The binder, an antibody Fv, covered a patch of strands and loops on a cAMP-binding protein from Pseudomonadota. This surface combined exposed leucine, tyrosine and small loop residues with charged glutamates and arginines.

Target sequence: MTPVAIHDRHVDNLPGLDYEKFKAGAEIFREGRPGHKAYIVHSGLVEISKVSPTGECVIGYIGAGEIFGEMAPIDEEPRMASARALRDTVCVVVPEDLFRKKVEGAEPFVRDLLQVLVQALRSVSDRLN

Starting design: VH: EVKLQESGPGLVAPSQSLSITCTVSGFSLTKVTVNWVRQPPGKGLEWLGMIWGPDDRDYNSALKSRLSISKDNSKSQVFLKMNSLQTDDTARYYCARTDYKIAPGSMDYWGQGTSVTVSS VL: DIELTQSPASLAVSLGQRATISCRASKSLSSHSAKLMFWYQQKPGQPPKLLIYLLSKRYSGVPDRFWGSGSGTDFTLNIHPVEEEDAATYYCQHFNGVTITFGAGTKLEIK

This is the structural model for those sequences.
């Protein structure tokens, strides 16, 4: 739900990383589908939304230098929300296996804290419905 | 405390250029969008353009050829330049903040505005 | 770019009654685009103040007697019950991802 900002300008000339481009209005991923990638916004703006009894509800916006879609590869659950490009958007794609290696290589307290925080965020997001 | 304050020339002759500075405090220009909006006396609001945290710019389509928006992040200043002024450019000029992580396009904090009169 | 047509241009409403201000988009907005509708209140000599953001959410400090709704081409701001402090001009605004458009404003007076 809440995005984690990556403050440095690391996207330029990063060998071995894939970029994906999304036109304004394009769906990046949908709530409830399996998710394997995390994304870092290089340019543009991404809308995060969740379906509730009263319709689709926007829960956040992700701008340049910020990460999204990271919860599914962390806790291996389906996408908790949909992501859609509000503007023409370019993302750096972080593959699941690379992302998983980085999470698994984190100090054990940090890794366990991440799992707790992701579960807490999913619980809060479910109650906003 | 979030603040925006406009500073401009007051009176400008026709055909000249307008330069207005918006000085901000309480937030980083790298994290928000700043808009320029004008209001002629007794009339409604007209959006002029905006500059995003990463320096992207968008302009009112009808005015784009006359407008330039820039900023200096280290000085916390945003600049509006408008060329070829005419008397119908007389208005109060505002700068206004958008926190696009909360609501892209919404303007949650406004300056007091600065009055600009275009007259010979 | 879309145009926003506000109606009425002005209205007078008695204390305690409902005021309804309309904002019509020149073309139908998708559900995602319709969420990028905003309402502002402006009193004489003051800058505008944000009232409603993302179609229907009240900004901090805005009483629950204000609410926004709409879809397609038709959007409204409602005020109920109207109080003396609500005398002002109200503007709708849309963001299409690139540009911002304001309606022409609706002046609300208290009878």
């Amino acid at each position: 739900m809440t995005p984690v900002a990556i403050h440095d300008r690391h996207v330029d000339n990063l060998p071995g990383l894939d970029y994906e481009k999304f036109k304004a209005g394009a769906e990046i991923f949908r709530e409830g589908r399996p998710g394997h990638k995390a994304y870092i916004v290089h340019s543009g703006l991404v809308e995060i939304s969740k379906v509730s009894p009263t319709g689709e509800c926007v829960i956040g916006y992700i701008g340049a230098g910020e990460i999204f879609g990271e919860m599914a590869p962390i806790d291996e659950e389906p996408r908790m929300a949909s992501a859609r490009a509000l503007r023409d958007t370019v993302c750096v794609v972080v593959p699941e296996d690379l992302f998983r290696k980085k999470v698994e290589g984190a100090e054990p307290f940090v890794r366990d804290l991440l799992q707790v925080l992701v579960q807490a965020l999913r619980s809060v997001s479910d109650r906003l419905n | 405390e979030v603040k925006l304050q406009e500073s401009g020339p007051g009176l400008v002759a026709p055909s000249q250029s307008l330069s207005i500075t918006c000085t901000v405090s309480g937030f980083s220009l790298t994290k928000v969008t700043v808009n320029w909006v004008r209001q002629p006396p007794g009339k409604g609001l007209e959006w002029l353009g905006m500059i995003w945290g990463p320096d992207d710019r968008d302009y009112n389509s009808a005015l784009k050829s006359r407008l330039s928006i820039s900023k200096d992040n280290s000085k916390s200043q945003v600049f509006l330049k408008m060329n070829s002024l005419q008397t119908d450019d007389t208005a109060r000029y505002y700068c206004a903040r958008t926190d696009y992580k909360i609501a892209p396009g919404s303007m949650d904090y406004w300056g007091q505005g600065t009055s600009v009169t275009v007259s010979s | 770019d879309i145009e926003l047509t506000q109606s009425p241009a002005s209205l007078a409403v008695s204390l305690g009654q409902r005021a309804t201000i309309s904002c019509r988009a020149s073309k139908s907005l998708s559900s995602h685009s319709a969420k990028l509708m905003f309402w502002y209140q402006q009193k004489p000599g003051q800058p505008p103040k944000l009232l409603i953001y993302l179609l229907s959410k009240r900004y901090s400090g805005v009483p629950d007697r204000f609410w926004g709704s709409g879809s397609g081409t038709d959007f409204t701001l409602n005020i109920h019950p109207v109080e003396e402090e609500d005398a002002a001009t109200y503007y709708c605004q849309h963001f299409n991802g690139v540009t911002i458009t304001f309606g022409a404003g609706t002046k609300l007076e208290i009878k």

Residues were numbered sequentially along each chain, not by an antibody scheme. Initially, the heavy chain contacted target L45, Y61, A64, E66, L86 and R87, and the light chain met target E47, E56, R84, L86 and R87. All structures and changes in binding were computed, and none was verified experimentally.

## Round 1: light-chain L36Y

Light-chain L36Y, in CDR-L1, ranked far better than the starting design and became the current lead. The leucine had rested against target L86. The tyrosine kept that contact, packed against target Y61 and hydrogen-bonded to target E47 and Y61, suggesting that a ring with a polar tip suited this mixed surface. Elsewhere, light-chain K35 gained a salt bridge to target E47 and contact with V58, and heavy-chain K101 gained a hydrogen bond to the target Y61 backbone.

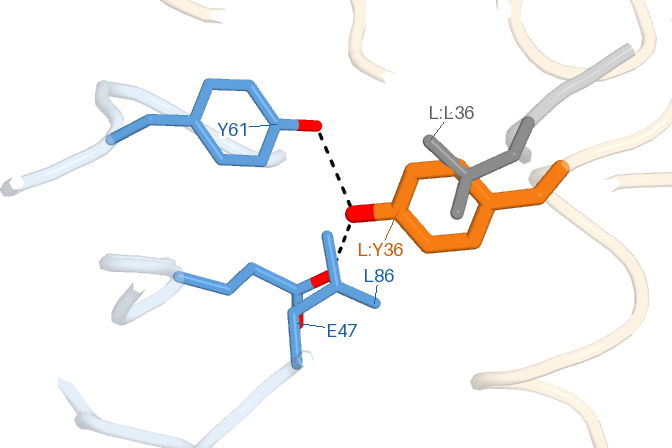
Light-chain L36Y, with the old side chain in gray, the new one in orange and target E47, Y61 and L86 in blue. The close-ups each come from a single predicted structure, whose polar contacts are dashed; a bond that most other predictions lack is treated as absent in the text.

## Round 2: heavy-chain D56L

Predicted affinity decreased with heavy-chain D56L, in CDR-H2, and the mutation was dropped. Both side chains only grazed target R87, but heavy-chain W52 lost its packing against that arginine. Removing a negative charge near it may also have contributed.

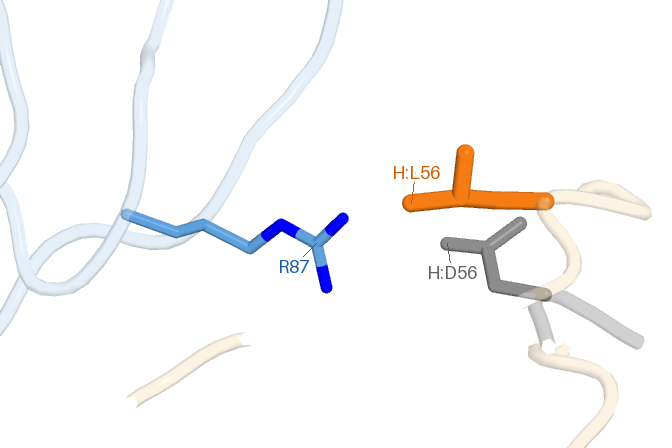
Heavy-chain D56L beside target R87.

## Round 3: heavy-chain M50W/light-chain L54M

Heavy-chain M50W/light-chain L54M, in CDR-H2 and CDR-L2, ranked worse than the current lead and was not kept. The two positions remained in marginal contact with target R87 and Y61, respectively, while light-chain F95 gained packing against target L86. These contacts did not explain the decline.

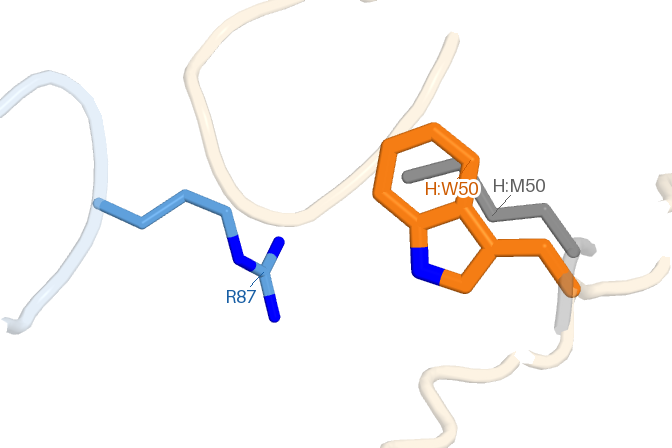
Heavy-chain M50W with target R87.

## Round 4: light-chain V98D

Light-chain V98D, in CDR-L3, was expected to enhance affinity and was carried forward. Like the valine, the aspartate scarcely reached target R87. However, heavy-chain D56 now formed a salt bridge with that arginine, and light-chain F95 settled against target L86. The benefit may therefore have been indirect, or due to added negative charge near the arginine.

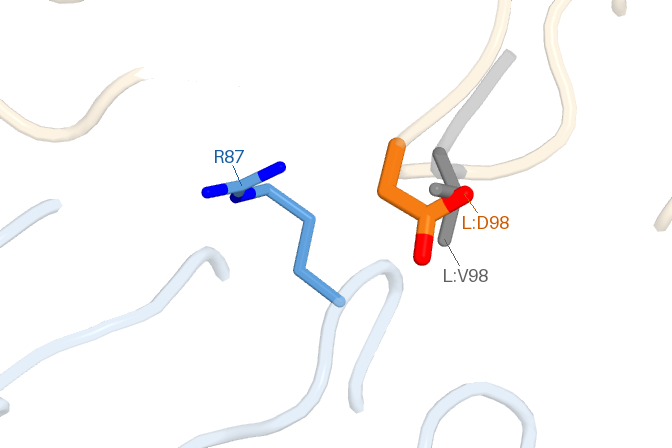
Light-chain V98D near target R87.

## Round 5: light-chain K35S

Light-chain K35S, in CDR-L1, ranked worse, so the lysine stayed. It had formed a salt bridge with target E47 and lain against V58, whereas the serine made no lasting contact. Light-chain H32 gained contacts with target E47 but lost its hydrogen bond to R84. A long, positively charged side chain appeared better suited to this acidic part of the target.

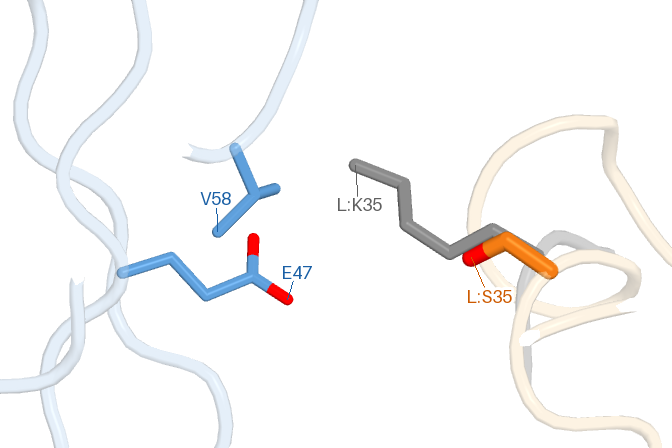
Light-chain K35S with target E47 and V58.

## Round 6: heavy-chain D58N

With heavy-chain D58N, in CDR-H2, predicted affinity decreased sharply, and the current lead was retained. The salt bridge to target R87 became a hydrogen bond, and heavy-chain D56 also lost its salt bridge to that arginine. New packing of heavy-chain W52 against target G44 did not compensate. Because asparagine is close to aspartate in size but neutral, the lost charge was the likely cause.

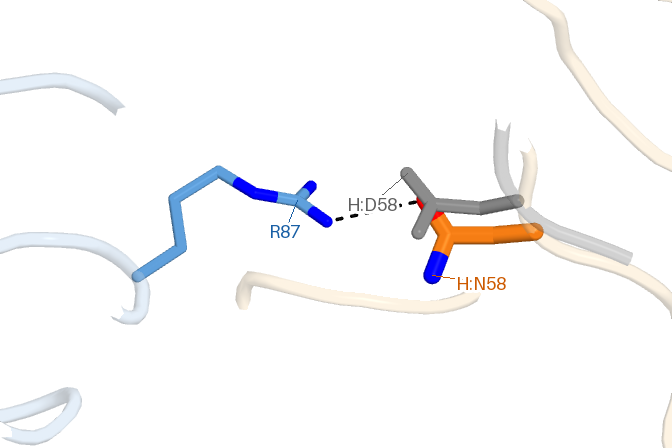
Heavy-chain D58N beside target R87.

## Round 7: heavy-chain K101F

Heavy-chain K101F, in CDR-H3, ranked far worse and was discarded. The lysine had paired with target E66 and donated a hydrogen bond to the Y61 backbone, neither of which a phenylalanine side chain can do. The mutant could not be positioned reliably, so its contacts and the cause of the loss remained uncertain.

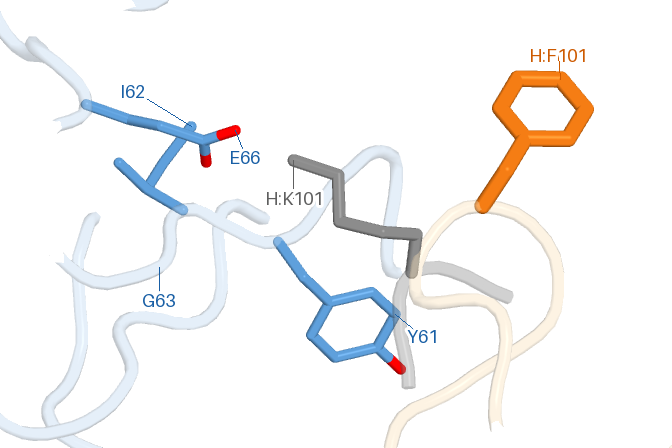
Heavy-chain K101F with target Y61, I62, G63 and E66.

## Round 8: light-chain D98Q

Light-chain D98Q left predicted affinity essentially unchanged, and the current lead kept its aspartate. The faint contact with target R87 disappeared, as did the backbone hydrogen bond from light-chain G97 to that residue. Tolerance of a neutral glutamine suggested that charge alone had not produced the gain in round 4.

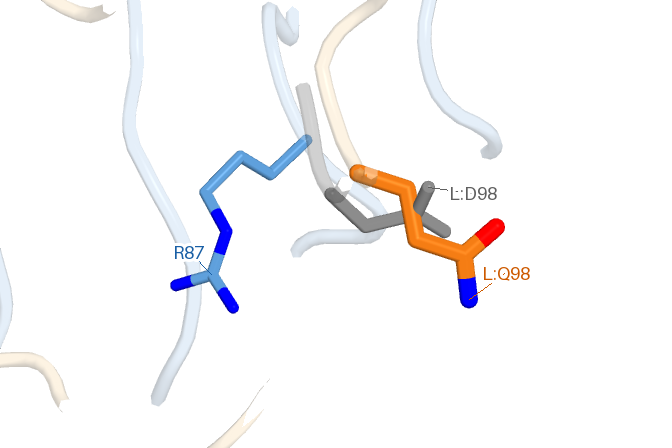
Light-chain D98Q with target R87.

## Round 9: heavy-chain I102M/light-chain H32W

Heavy-chain I102M/light-chain H32W was expected to reduce affinity and was not adopted. In CDR-H3, methionine merely brushed target Y61, as isoleucine had. In CDR-L1, tryptophan packed against target G25, R84 and L86 but lacked the histidine's hydrogen bonds to E56 and R84. Wider packing may have been a poor exchange for those bonds, although neither mutation was tested alone.

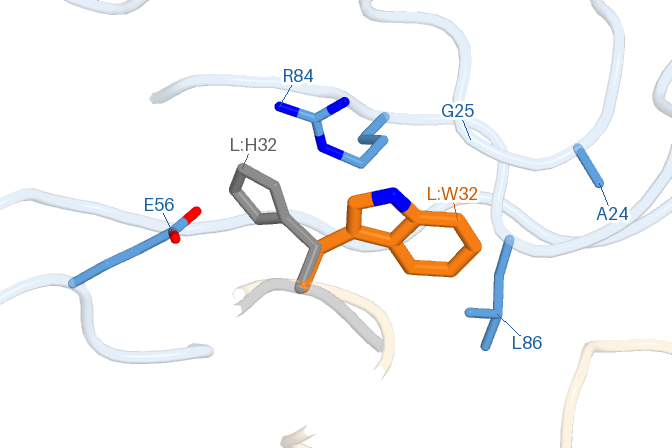
Light-chain H32W among target A24, G25, E56, R84 and L86.

## Round 10: heavy-chain P54W/D56Q

Predicted affinity increased with heavy-chain P54W/D56Q, and this CDR-H2 variant became the current lead. The proline had contacted target A64, while the tryptophan covered both G63 and A64, small loop residues that leave room for a flat ring. The glutamine gave up the aspartate's salt bridge to target R87. Heavy-chain W52 also lost packing against target R87, as did heavy-chain P104 and light-chain F95 against target L86. The ring plausibly outweighed these losses, but this round did not separate the two mutations.

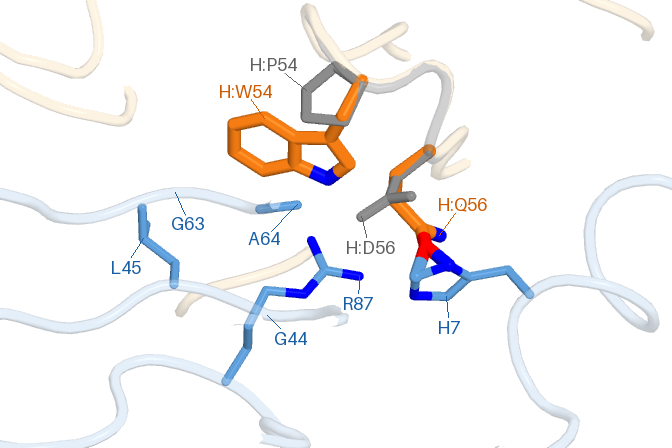
Heavy-chain P54W/D56Q, with the old binder laid onto the new pose, near target residues including G63, A64 and R87.

## Round 11: light-chain Y36F/F95L

Light-chain Y36F/F95L ranked far worse and was rejected. Without the hydroxyl, the CDR-L1 ring still met target L86 but lost its hydrogen bonds to E47 and Y61 and its packing against Y61. In CDR-L3, leucine lost the phenylalanine's slight contact with target L45. Hydrogen bonds from light-chain H32 to target E56 and from light-chain G97 to target R87 also disappeared. The missing hydroxyl was a plausible cause, though F95L could have contributed.

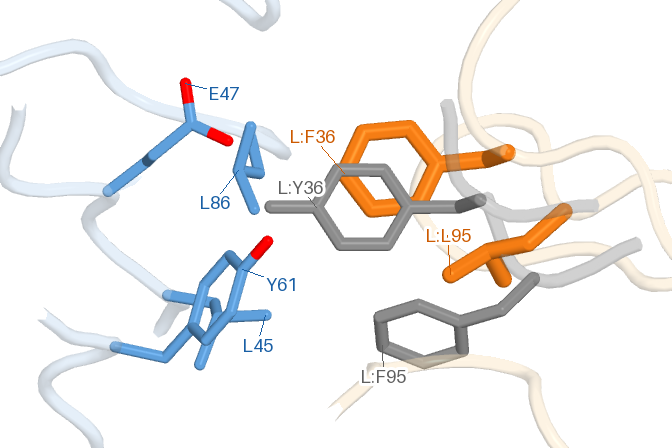
Light-chain Y36F/F95L with target L45, E47, Y61 and L86.

## Round 12: heavy-chain Y100L/light-chain K35R

Heavy-chain Y100L/light-chain K35R ranked about level with the current lead and did not replace it. In CDR-H3, leucine packed against target Y61, where tyrosine had only skimmed the surface. The arginine preserved the lysine's contacts with target E47 and V58 and added a salt bridge to E56. However, heavy-chain K101 lost its bonds to target Y61 and E66, so gains and losses may have cancelled.

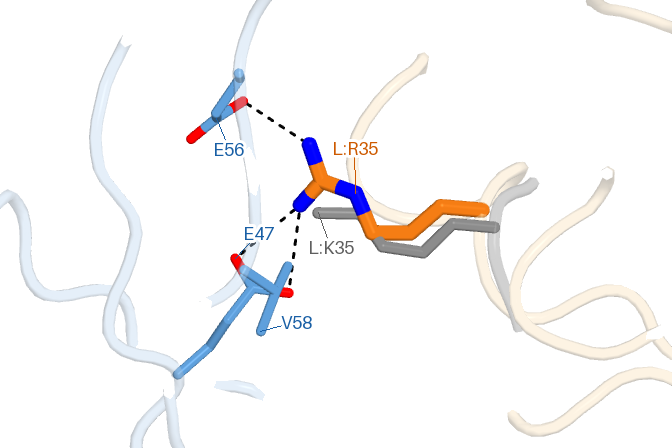
Light-chain K35R with target E47, E56 and V58.

## Round 13: heavy-chain W54Q

Heavy-chain W54Q lowered predicted affinity, and the tryptophan was retained. Glutamine contacted target A64 but no longer covered G63, although heavy-chain W52 regained packing against target R87. This single mutation supported the inference that the broad ring had contributed in round 10.

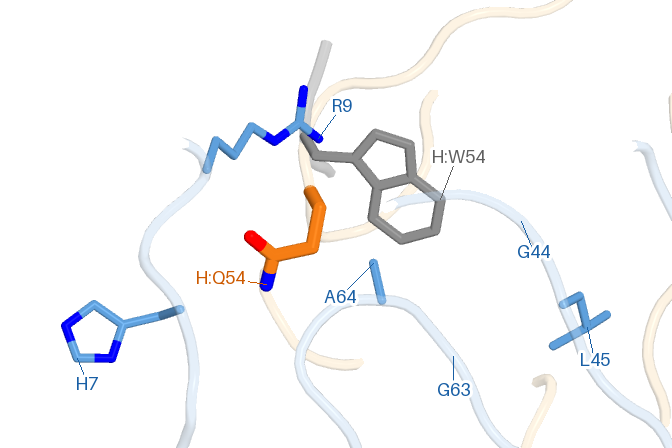
Heavy-chain W54Q near target residues including G63 and A64.

## Round 14: heavy-chain D58I/K101R

Heavy-chain D58I/K101R was expected to reduce affinity greatly and was dropped. Isoleucine could not maintain the salt bridge to target R87, while arginine still paired with target E66 but lost the bond to the Y61 backbone. Light-chain H32 also lost its bond to target E56. New contacts from heavy-chain W52 and Q56 to target R87, and from heavy-chain P104 to target L86, did not compensate. Round 6 pointed to the missing aspartate, but the effect of K101R was not isolated.

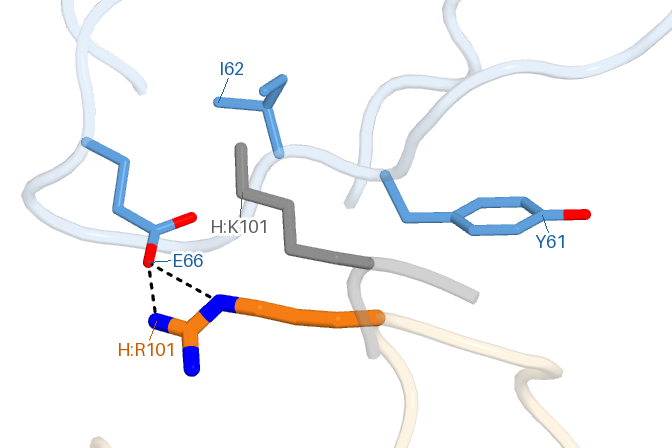
Heavy-chain K101R with target Y61, I62 and E66.

## Round 15: heavy-chain D58Q

Heavy-chain D58Q ranked far worse, leaving the current lead in place. A hydrogen bond again replaced the salt bridge to target R87, and light-chain H32 lost its bond to target E56. Heavy-chain P104 regained contact with target L86, and light-chain D98 formed its own salt bridge to target R87. An acid elsewhere apparently could not substitute for one at heavy-chain position 58.

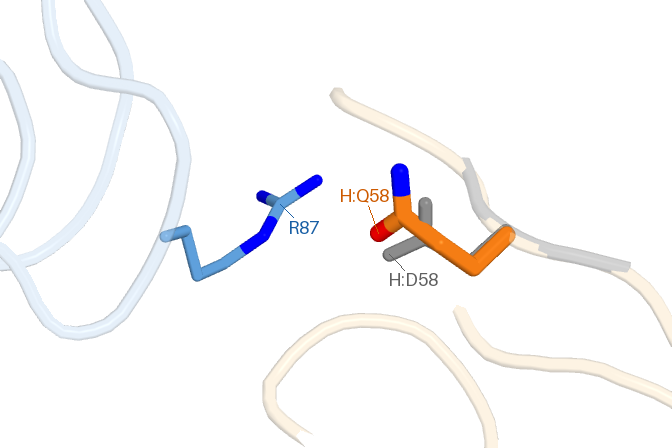
Heavy-chain D58Q beside target R87, with the old binder laid onto the new pose.

## Round 16: light-chain Y36R

Predicted affinity decreased steeply with light-chain Y36R, which was not kept. Arginine made only glancing contact with target E47 and L86, reproducing neither the tyrosine's hydrogen bonds nor its packing. Light-chain K35 also lost its salt bridge to target E47, perhaps because the adjacent positive charges interfered.

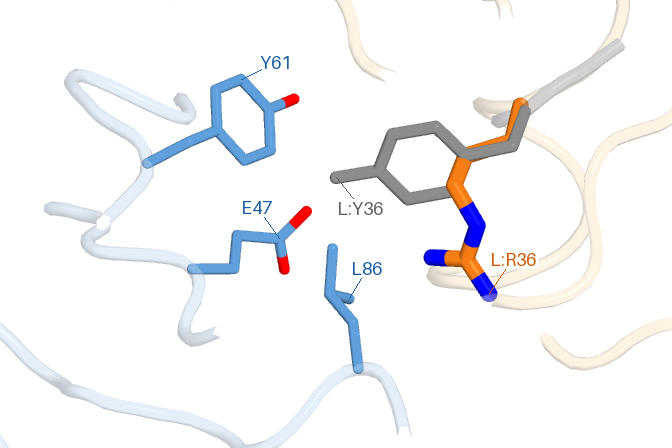
Light-chain Y36R with target E47, Y61 and L86.

## Final design and interface preferences

The best design, from round 10, carried light-chain L36Y/V98D and heavy-chain P54W/D56Q. It ranked far better than the starting design, and its interface was predicted with confidence.

Final design: VH: EVKLQESGPGLVAPSQSLSITCTVSGFSLTKVTVNWVRQPPGKGLEWLGMIWGWDQRDYNSALKSRLSISKDNSKSQVFLKMNSLQTDDTARYYCARTDYKIAPGSMDYWGQGTSVTVSS VL: DIELTQSPASLAVSLGQRATISCRASKSLSSHSAKYMFWYQQKPGQPPKLLIYLLSKRYSGVPDRFWGSGSGTDFTLNIHPVEEEDAATYYCQHFNGDTITFGAGTKLEIK

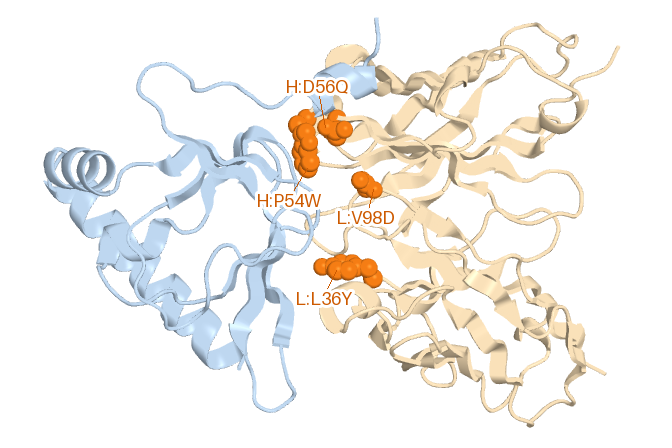
The final complex, with the target in pale blue, the binder in pale orange and side chains that differ from the start as orange spheres.

The predictions most clearly favored a tyrosine at light-chain position 36 against target E47, Y61 and L86, an aspartate at heavy-chain position 58 paired with target R87, and a lysine at heavy-chain position 101 reaching target E66 and the Y61 backbone. They also favored a broad ring at heavy-chain position 54 over target G63 and A64, a long basic residue at light-chain position 35 beside target E47 and, less certainly, a hydrogen-bonding histidine at light-chain position 32 near target E56 and R84. Heavy-chain W52 and P104 and light-chain G97 completed the interface but were never varied.

The predictions argued against neutralizing heavy-chain D58, replacing either interface lysine with an uncharged residue, or trading hydrogen bonds for bulk. Extra charge or packing was not reliably favored when it came at the expense of these polar contacts.